Substitutions in an antibody Fv directed at a Pseudomonas RelE/ParE family toxin

The target is a type II toxin-antitoxin system RelE/ParE family toxin from Pseudomonas.

Target sequence: MRQVLFSALARDDLLQVARFIALDNPERARTFVGELRMQCARLIEQPNLGVSRDDCAKGLRMLPHGRYLIFYCLADDEIKVERVLHSARDIGRLFEKNSIDH

Starting Fv, with VH and VL each numbered sequentially: VH: EVQLVQSGAEVKKPGESLKISCKGSGYTFTLYEIGWVRQMPGKGLEWMGIIYPGDSNTRYSPSFQGQVTISADKSITTAYLQWSSLKASDTAMYYCARVFPLKMYGYWGQGTLVTVSS VL: DIVMTQTPLSSPVTLGQPASISCRSSQSLVTSYGSTYLSWLQQRPGQPPRLLIYDVSYRASGVPDRFSGSGAGTDFTLKISRVEAEDVGVYYCMQDVEYPPTFGGGTKVEIK

Backbone model:
């Protein structure tokens, strides 16, 4: 059975998204993080729903939701959500410098 | 529908080991955390700890650190609470709860009554 | 640990009348990030706890609008505008702003 799980960085990303939105709208922060989790759950049945971002890192896929981007990798049995980032960030440089290939 | 189904009541003697379970269904288990709460007979609620089943990261209340072990098996969507050596003061109702979204304890198991007596 | 003090310990109420439950924290629950993780739980006799209110004032799904939460800082209130027979039980506040999360001691709501 295929599983979806979060990296430690992705779990922190979700907390930061919630805290940022909560500055103006605490109820929306909770519902929006809930929506992001629901989008991640769709990957169980539709693992290729996101678009390829091999340009950022080998094997990386991206699923947008609102102004945020869900970055994930596929393996045979697992879908690992690596990051959840605001679309305004310089995503390519972030992955070059920080995560997969150091 | 989301359900958390706990294992049945236990009657044990001091010094015995015990592992009780909380099985989640109707949702994607690895997208949520599971917390454990104790309620001693006639008393209020006490937070024991929390686990993220995806990587088994756990945190314990200082009052329970070293007293219990919280674990999970994501392959069977089950979280566990475990004692290596029960004491009479462990007699209580134990609840699991799903935490979602961040810090919201929205779904609870039915409870497992643990009775420890000589 | 943050101590959560609930008053009253017991609240006998005539059906159809309001009830008000207070919860005070030993330190401020003001946060820099907008959310105050202060919840209210209901435990009916013989049942597990049930989430009523999260983030101070937001009703959980399926919770009637006669339940409302309010407060800030150290002082928080749960109100039931018109108590019904099904509202009998023990009510707990819970904070998850500072580690570890802690509960109030509970307030028993009963009819009469």
């Amino acid at each position: 059975m295929r599983q979806v799980l979060f990296s430690a960085l992705a779990r922190d990303d979700l907390l930061q998204v919630a805290r940022f939105i909560a500055l103006d709208n605490p109820e929306r922060a909770r519902t929006f993080v809930g929506e992001l989790r629901m989008q991640c759950a769709r990957l169980i049945e539709q693992p290729n729903l996101g678009v390829s971002r091999d340009d950022c890192a080998k094997g990386l896929r991206m699923l947008p939701h609102g102004r945020y981007l869900i970055f994930y990798c596929l393996a045979d049995d697992e879908i690992k959500v690596e990051r959840v980032l605001h679309s305004a960030r310089d995503i390519g440089r972030l992955f070059e410098k920080n995560s997969i290939d150091h | 529908e989301v359900q958390l189904v706990q294992s049945g009541a236990e009657v044990k003697k001091p010094g015995e080991s015990l592992k009780i379970s909380c099985k989640g269904s109707g949702y994607t288990f690895t997208l949520y955390e599971i917390g454990w709460v104790r309620q001693m007979p006639g008393k209020g609620l006490e937070w024991m700890g929390i686990i993220y089943p995806g990587d088994s990261n756990t945190r314990y209340s200082p009052s329970f650190q070293g007293q219990v072990t919280i674990s999970a098996d994501k392959s069977i969507t089950t979280a566990y609470l475990q004692w290596s050596s029960l004491k009479a003061s462990d007699t209580a109702m134990y609840y699991c709860a799903r935490v979602f979204p961040l810090k919201m304890y929205g779904y609870w198991g039915q409870g497992t009554l643990v009775t420890v007596s000589s | 640990d943050i101590v959560m003090t609930q008053t009253p310990l017991s609240s006998p109420v005539t059906l159809g009348q309001p009830a008000s439950i207070s919860c005070r924290s030993s330190q401020s629950l003001v946060t820099s990030y907008g959310s105050t993780y202060l919840s209210w739980l209901q435990q009916r006799p013989g049942q597990p706890p049930r989430l009523l209110i999260y983030d101070v004032s937001y009703r959980a799904s399926g919770v009637p609008d006669r339940f409302s939460g309010s407060g800030a800082g150290t002082d928080f209130t749960l109100k039931i505008s018109r108590v019904e027979a099904e509202d009998v039980g023990v009510y707990y506040c819970m904070q998850d702003v500072e580690y570890p999360p802690t509960f109030g001691g509970g307030t028993k709501v009963e009819i009469k």

The structures and effects described here are computed predictions, and none has been tested by experiment.

(1) VH Leu31→Gly/Tyr52→Phe/Pro101→Ser is predicted to weaken binding greatly, so the starting design remains the incumbent. In that design, Leu31 of CDR-H1 rests against target Val4, Phe6, Arg37 and Ala41, Tyr52 of CDR-H2 hydrogen-bonds to the backbone of target Phe6, and Pro101 of CDR-H3 makes no steady contact. The mutant cannot be placed reliably on the target. Losing the leucine side chain and the tyrosine hydroxyl could both matter, but the three effects are inseparable.

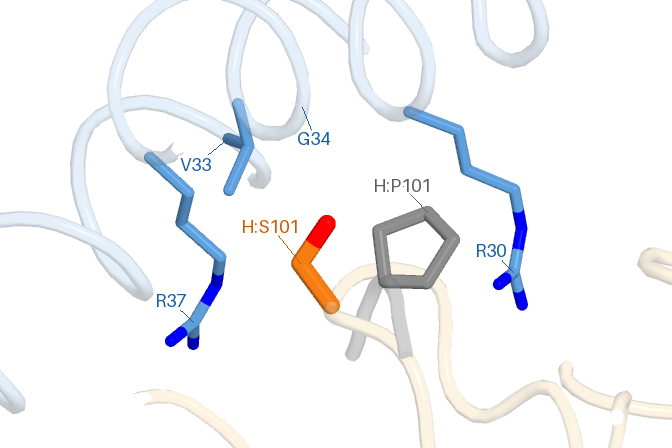
VH Pro101→Ser is overlaid on the incumbent's pose near target Arg30, Val33 and Arg37, with the old side chain gray, the new one orange and target residues blue. Only one of the repeated predictions is pictured each time, with dashes for its possible hydrogen bonds; only those that persist from model to model count as bonds in the text.

(2) Should VH Asp55→Glu/VL Tyr33→Arg be made, recognition of the target is expected to deteriorate sharply. VH Asp55 in CDR-H2 forms a salt bridge with target Arg11, and VL Tyr33 in CDR-L1 lies against target Arg19, whereas the mutant has no dependable binding mode. The longer glutamate may misplace the charge, and the new arginine may repel its target neighbor. Neither is kept.

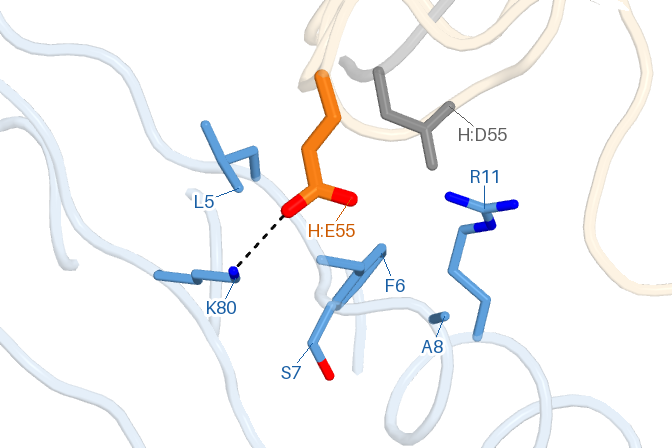
VH Asp55→Glu is shown with target Ser7, Ala8, Arg11 and Lys80.

(3) VH Glu33→Asn/Phe100→Tyr is evaluated for its effect on binding, and the prediction is strongly unfavorable. Glu33 of CDR-H1 only grazes target Arg11, while Phe100 of CDR-H3 covers target Gly34 and Arg37. The mutant gives up a negative charge near an arginine and adds a hydroxyl to a contacting ring. Its placement is too uncertain to show which matters, and the incumbent stands.

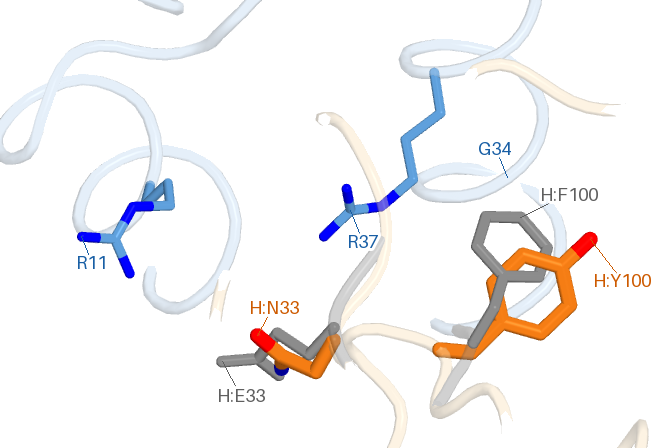
VH Glu33→Asn/Phe100→Tyr is overlaid on the incumbent's pose beside target Arg11, Gly34 and Arg37.

(4) The VH Tyr52→Gln mutant is modelled as engaging the target far less strongly than the incumbent does, and is set aside. Besides its hydrogen bond, the tyrosine leans on target Arg11; with glutamine, no clear pose emerges. Glutamine can also form hydrogen bonds, so this isolated substitution suggests that the reach and flat surface of the ring are important.

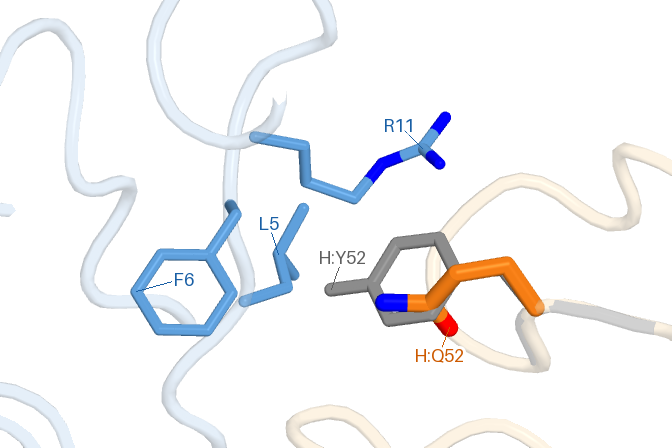
VH Tyr52→Gln is superimposed on the incumbent's pose with target Leu5, Phe6 and Arg11.

(5) With VH Leu31→Phe/Asp55→Glu, the binder is predicted to grip the target much worse. The leucine's nonpolar contacts and the aspartate's salt bridge give way to a poorly defined complex. Phenylalanine may be too bulky between the target's strand and helix, although the glutamate, shared with mutant 2, could equally be responsible. The incumbent is unchanged.

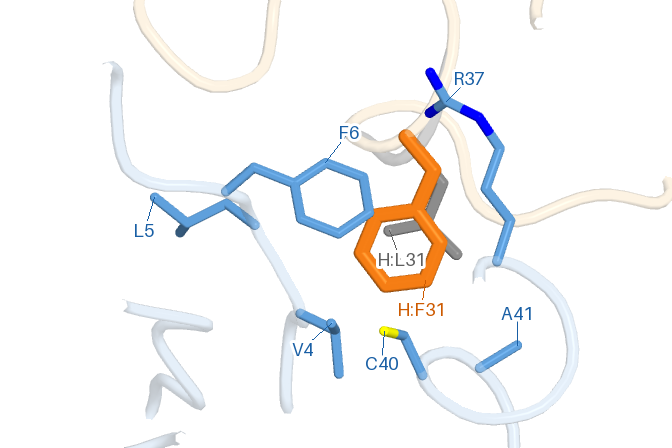
VH Leu31→Phe is overlaid on the incumbent's pose among target Val4, Phe6, Arg37 and Ala41.

(6) VL Tyr33→Asp is a predicted loss for binding and is not retained. Aspartate might in principle pair with target Arg19, but no settled pose supports such a bridge. The tyrosine's broad contact with that arginine is probably worth more than a charge on a short side chain.

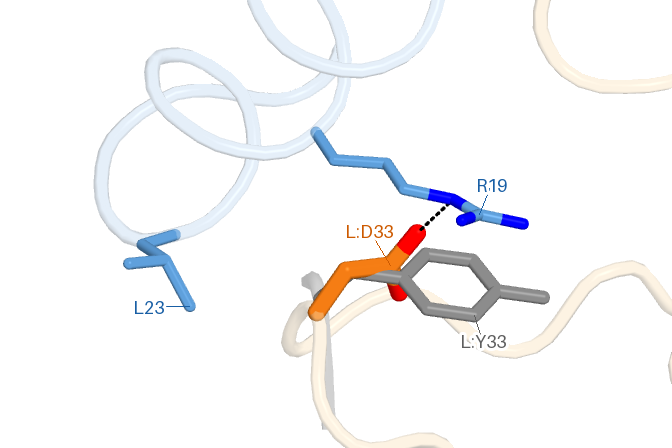
VL Tyr33→Asp appears beside target Arg19 and Leu23.

(7) VH Leu31→Asn/Phe100→Gly greatly weakens computed binding, leaving the incumbent in place. A polar amide replaces the leucine that meets target Val4, Phe6 and Ala41, and the ring over target Gly34 and Arg37 disappears. Asparagine plausibly suits the nonpolar patch poorly, but the pose is uncertain and neither substitution is tested alone.

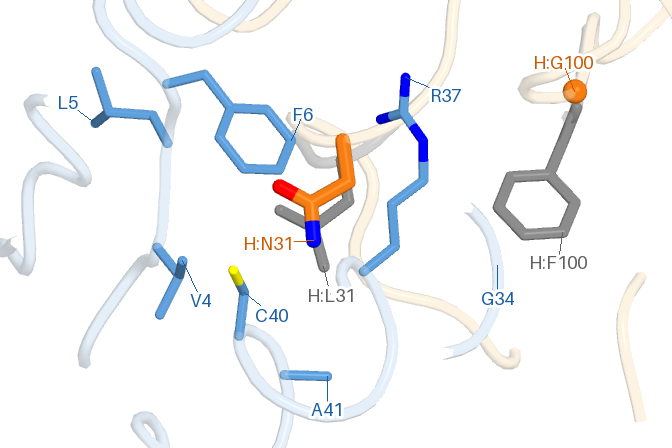
VH Leu31→Asn/Phe100→Gly is laid onto the incumbent's pose with target Val4, Phe6, Gly34 and Arg37.

(8) Should VH Asp55→Arg be made, predicted recognition will deteriorate severely, so aspartate stays. The acidic partner of target Arg11 becomes a long, positively charged residue, and the Fv no longer adopts a clear orientation. Repulsion between the arginines is the simplest inference.

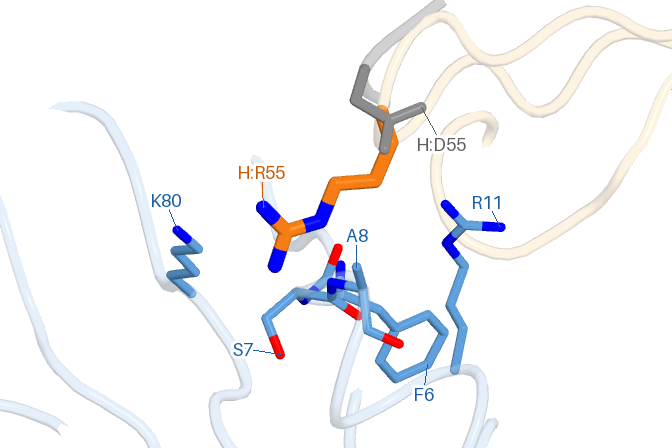
VH Asp55→Arg is superimposed on the incumbent's pose near target Ala8, Arg11 and Lys80.

(9) VL Gly34→Pro/Tyr54→Met is assessed for its effect on binding, and the computed verdict is highly unfavorable. Gly34 of CDR-L1 brushes target Ala22, Leu23 and Pro26, while framework Tyr54 sits against target Arg30; the mutant's contacts cannot be assigned reliably. Proline may distort the loop, and methionine offers the arginine no aromatic face. Both are discarded.

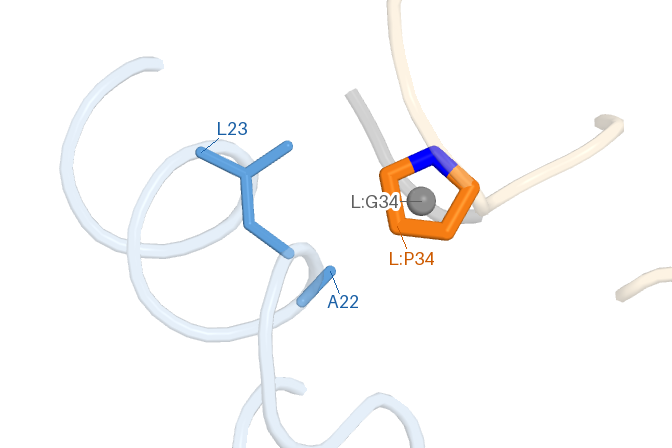
VL Gly34→Pro is shown next to target Ala22 and Leu23.

(10) The VH Leu31→Asn/Tyr32→Phe mutant is expected to engage the target much less strongly than the incumbent, which is retained. Tyr32 of CDR-H1 has only marginal contact with target Arg37, and the mutant lacks a convincing pose. Every mutant replacing VH Leu31 fares badly, which implicates the lost leucine without isolating it.

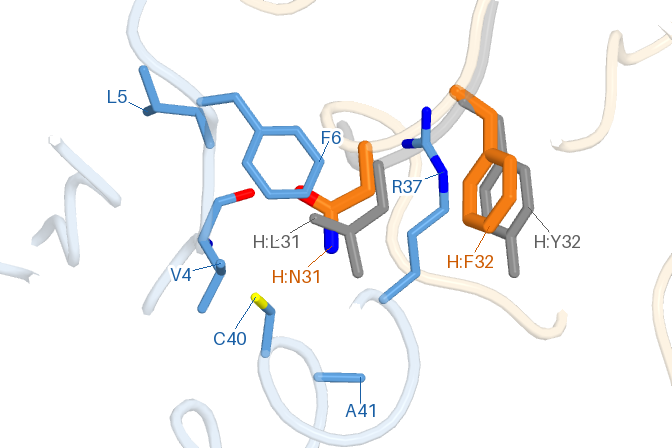
VH Leu31→Asn/Tyr32→Phe is overlaid on the incumbent's pose with target Phe6, Arg37 and Ala41.

(11) With VL Tyr54→Trp, the binder is predicted to grip the target far better, and this mutant becomes the incumbent. Where tyrosine meets only target Arg30, tryptophan keeps that contact and extends to target Pro26 and Glu27. The larger indole appears to cover more of this helix while preserving an aromatic face for the arginine. A framework position can thus contribute directly to an interface.

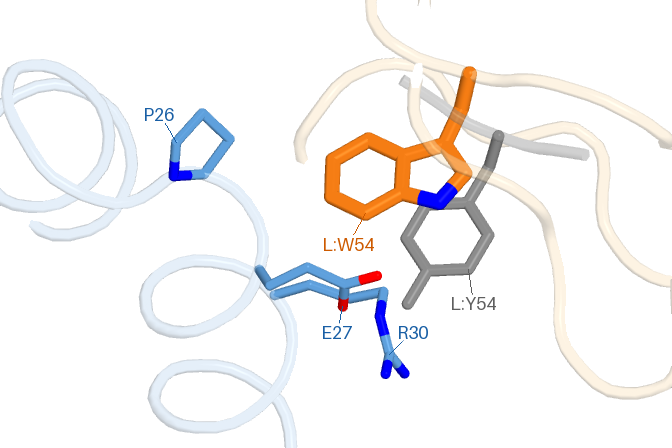
VL Tyr54→Trp is shown with target Pro26, Glu27 and Arg30.

(12) VH Tyr32→Phe/Phe100→Gly is a predicted gain for binding, and both substitutions are carried forward. In the incumbent, VH Tyr32 now rests on target Arg37, a contact that phenylalanine preserves. VH Phe100 lies against target Arg30 and Gly34, whereas glycine merely skims target Arg37. The contacts do not explain the gain, though the smaller residue might relieve crowding. Glycine is evidently tolerated in this background, which casts further suspicion on the asparagine of mutant 7.

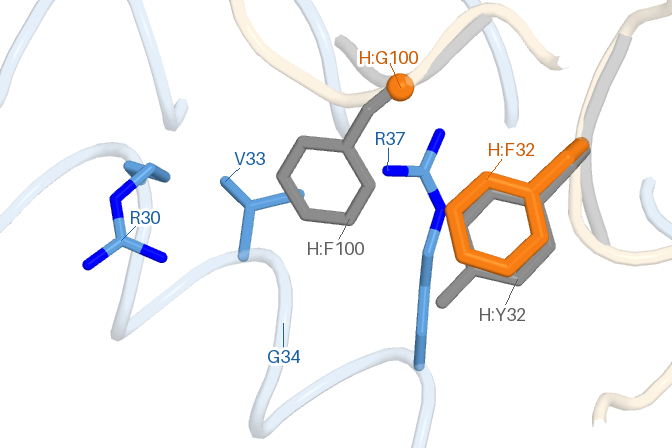
VH Tyr32→Phe/Phe100→Gly appears with target Arg30, Val33, Gly34 and Arg37.

(13) VH Asn57→Asp/Pro101→Ile/Met104→Glu strengthens modelled binding and yields a new incumbent. In CDR-H2, Asp57 turns a glancing contact with target Arg11 into a salt bridge. In CDR-H3, where proline meets only target Val33, Ile101 also reaches target Leu14, Leu15 and Ala18, a nonpolar surface suited to a branched hydrocarbon. Against this, VH Glu104 largely surrenders the methionine's contact with target Arg30, and VH Thr30, Leu31 and Leu102 lose their packing against target Leu5, Val4 and Ala18, respectively. The new bridge and hydrophobic contacts probably outweigh these losses, but no single substitution can be credited.

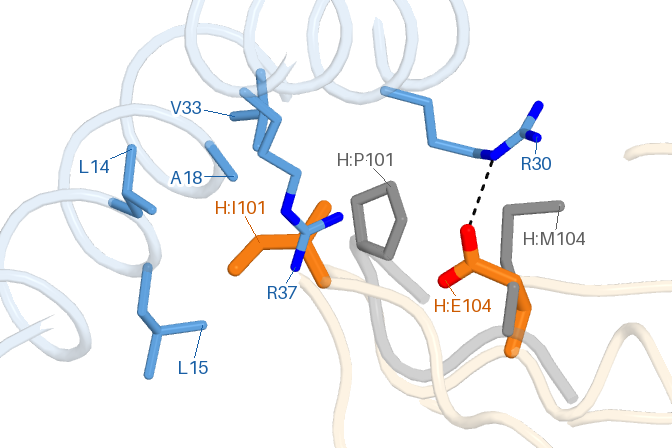
VH Pro101→Ile/Met104→Glu is shown with target Leu14, Leu15, Ala18, Arg30 and Val33.

(14) Should VH Leu102→Glu be made, recognition is predicted to deteriorate markedly, so leucine is kept. This CDR-H3 leucine lies against target Pro26 and Arg30. Glutamate instead meets target Ala18, with which VH Ile101 loses contact. No salt bridge with target Arg30 appears, suggesting that a charge sits uncompensated beside nonpolar surface.

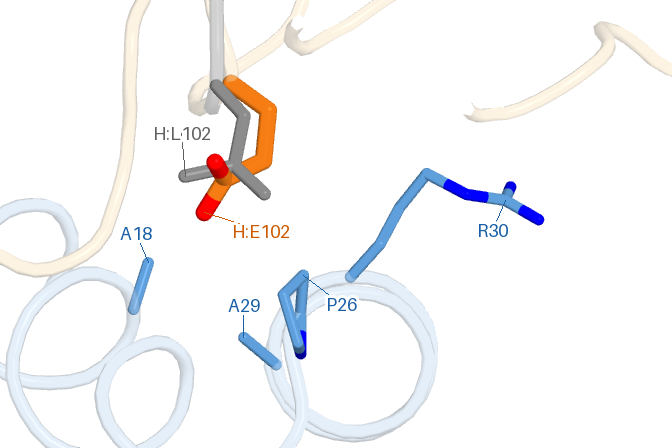
VH Leu102→Glu is drawn among target Ala18, Pro26, Ala29 and Arg30.

(15) VH Ile101→Leu is evaluated for its effect on binding, and the prediction is strongly unfavorable; the incumbent stands. Leucine retains contact with target Leu14, Leu15 and Val33 but loses Ala18, while VH Thr30 regains target Leu5. These modest shifts hardly account for so large an effect, although the β-branched shape of isoleucine may fit the patch or steady the loop better.

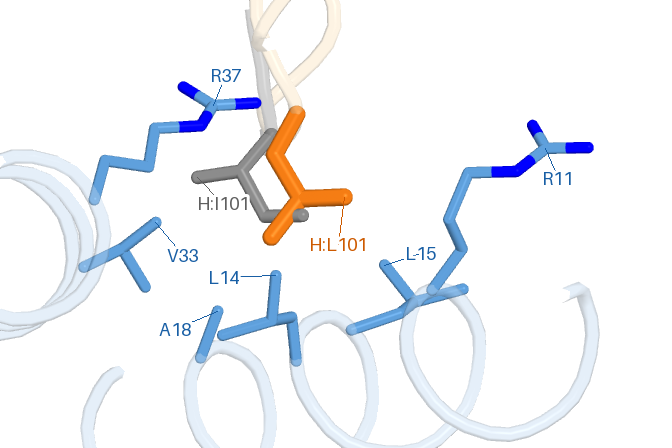
VH Ile101→Leu is shown with target Leu14, Leu15, Ala18 and Val33.

The best design overall is mutant 13, which carries VH Tyr32→Phe/Asn57→Asp/Phe100→Gly/Pro101→Ile/Met104→Glu and VL Tyr54→Trp. Its interface is modelled with confidence, and it is predicted to bind far better than the starting Fv.

Final sequence: VH: EVQLVQSGAEVKKPGESLKISCKGSGYTFTLFEIGWVRQMPGKGLEWMGIIYPGDSDTRYSPSFQGQVTISADKSITTAYLQWSSLKASDTAMYYCARVGILKEYGYWGQGTLVTVSS VL: DIVMTQTPLSSPVTLGQPASISCRSSQSLVTSYGSTYLSWLQQRPGQPPRLLIWDVSYRASGVPDRFSGSGAGTDFTLKISRVEAEDVGVYYCMQDVEYPPTFGGGTKVEIK

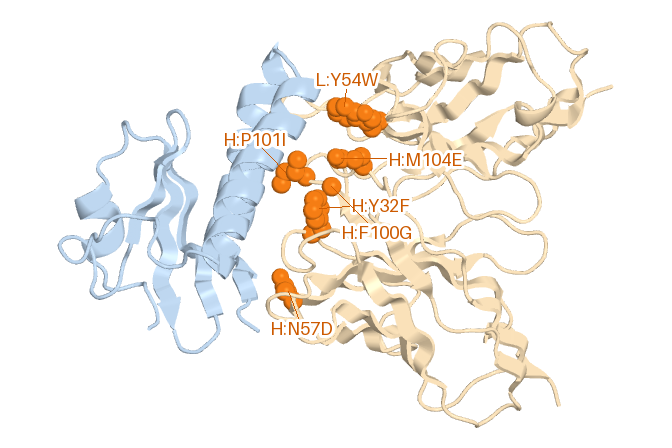
The whole final complex has the target in pale blue, the binder in pale orange and the side chains that differ from the start as orange spheres.

For this target, the predictions favor a binder that hydrogen-bonds to the strand backbone while covering the adjoining helices. VH Thr30 and Tyr52 supply those bonds to target Val4 and Phe6, with VH Lys74 pairing with target Glu78 and the nonpolar VH Leu31 and Phe32 lying against target Arg37. Target Arg11 calls for acidic partners, a role held initially by VH Asp55 and finally by VH Glu33 and Asp57. Along the helices, the preferred residues are isoleucine at VH 101, leucine at VH 102, tyrosine at VL 33 and tryptophan at VL 54, supported by VL Tyr37 and Tyr58; VH 100 needs no large side chain in this setting.

The predictions argue against a positive charge at VH 55, acids in place of VL Tyr33 or VH Leu102, removal of the VH Tyr52 ring and, less directly, replacement of VH Leu31. At VH 101, hydrophobicity alone seems insufficient, since even leucine is predicted to be a poor substitute for isoleucine.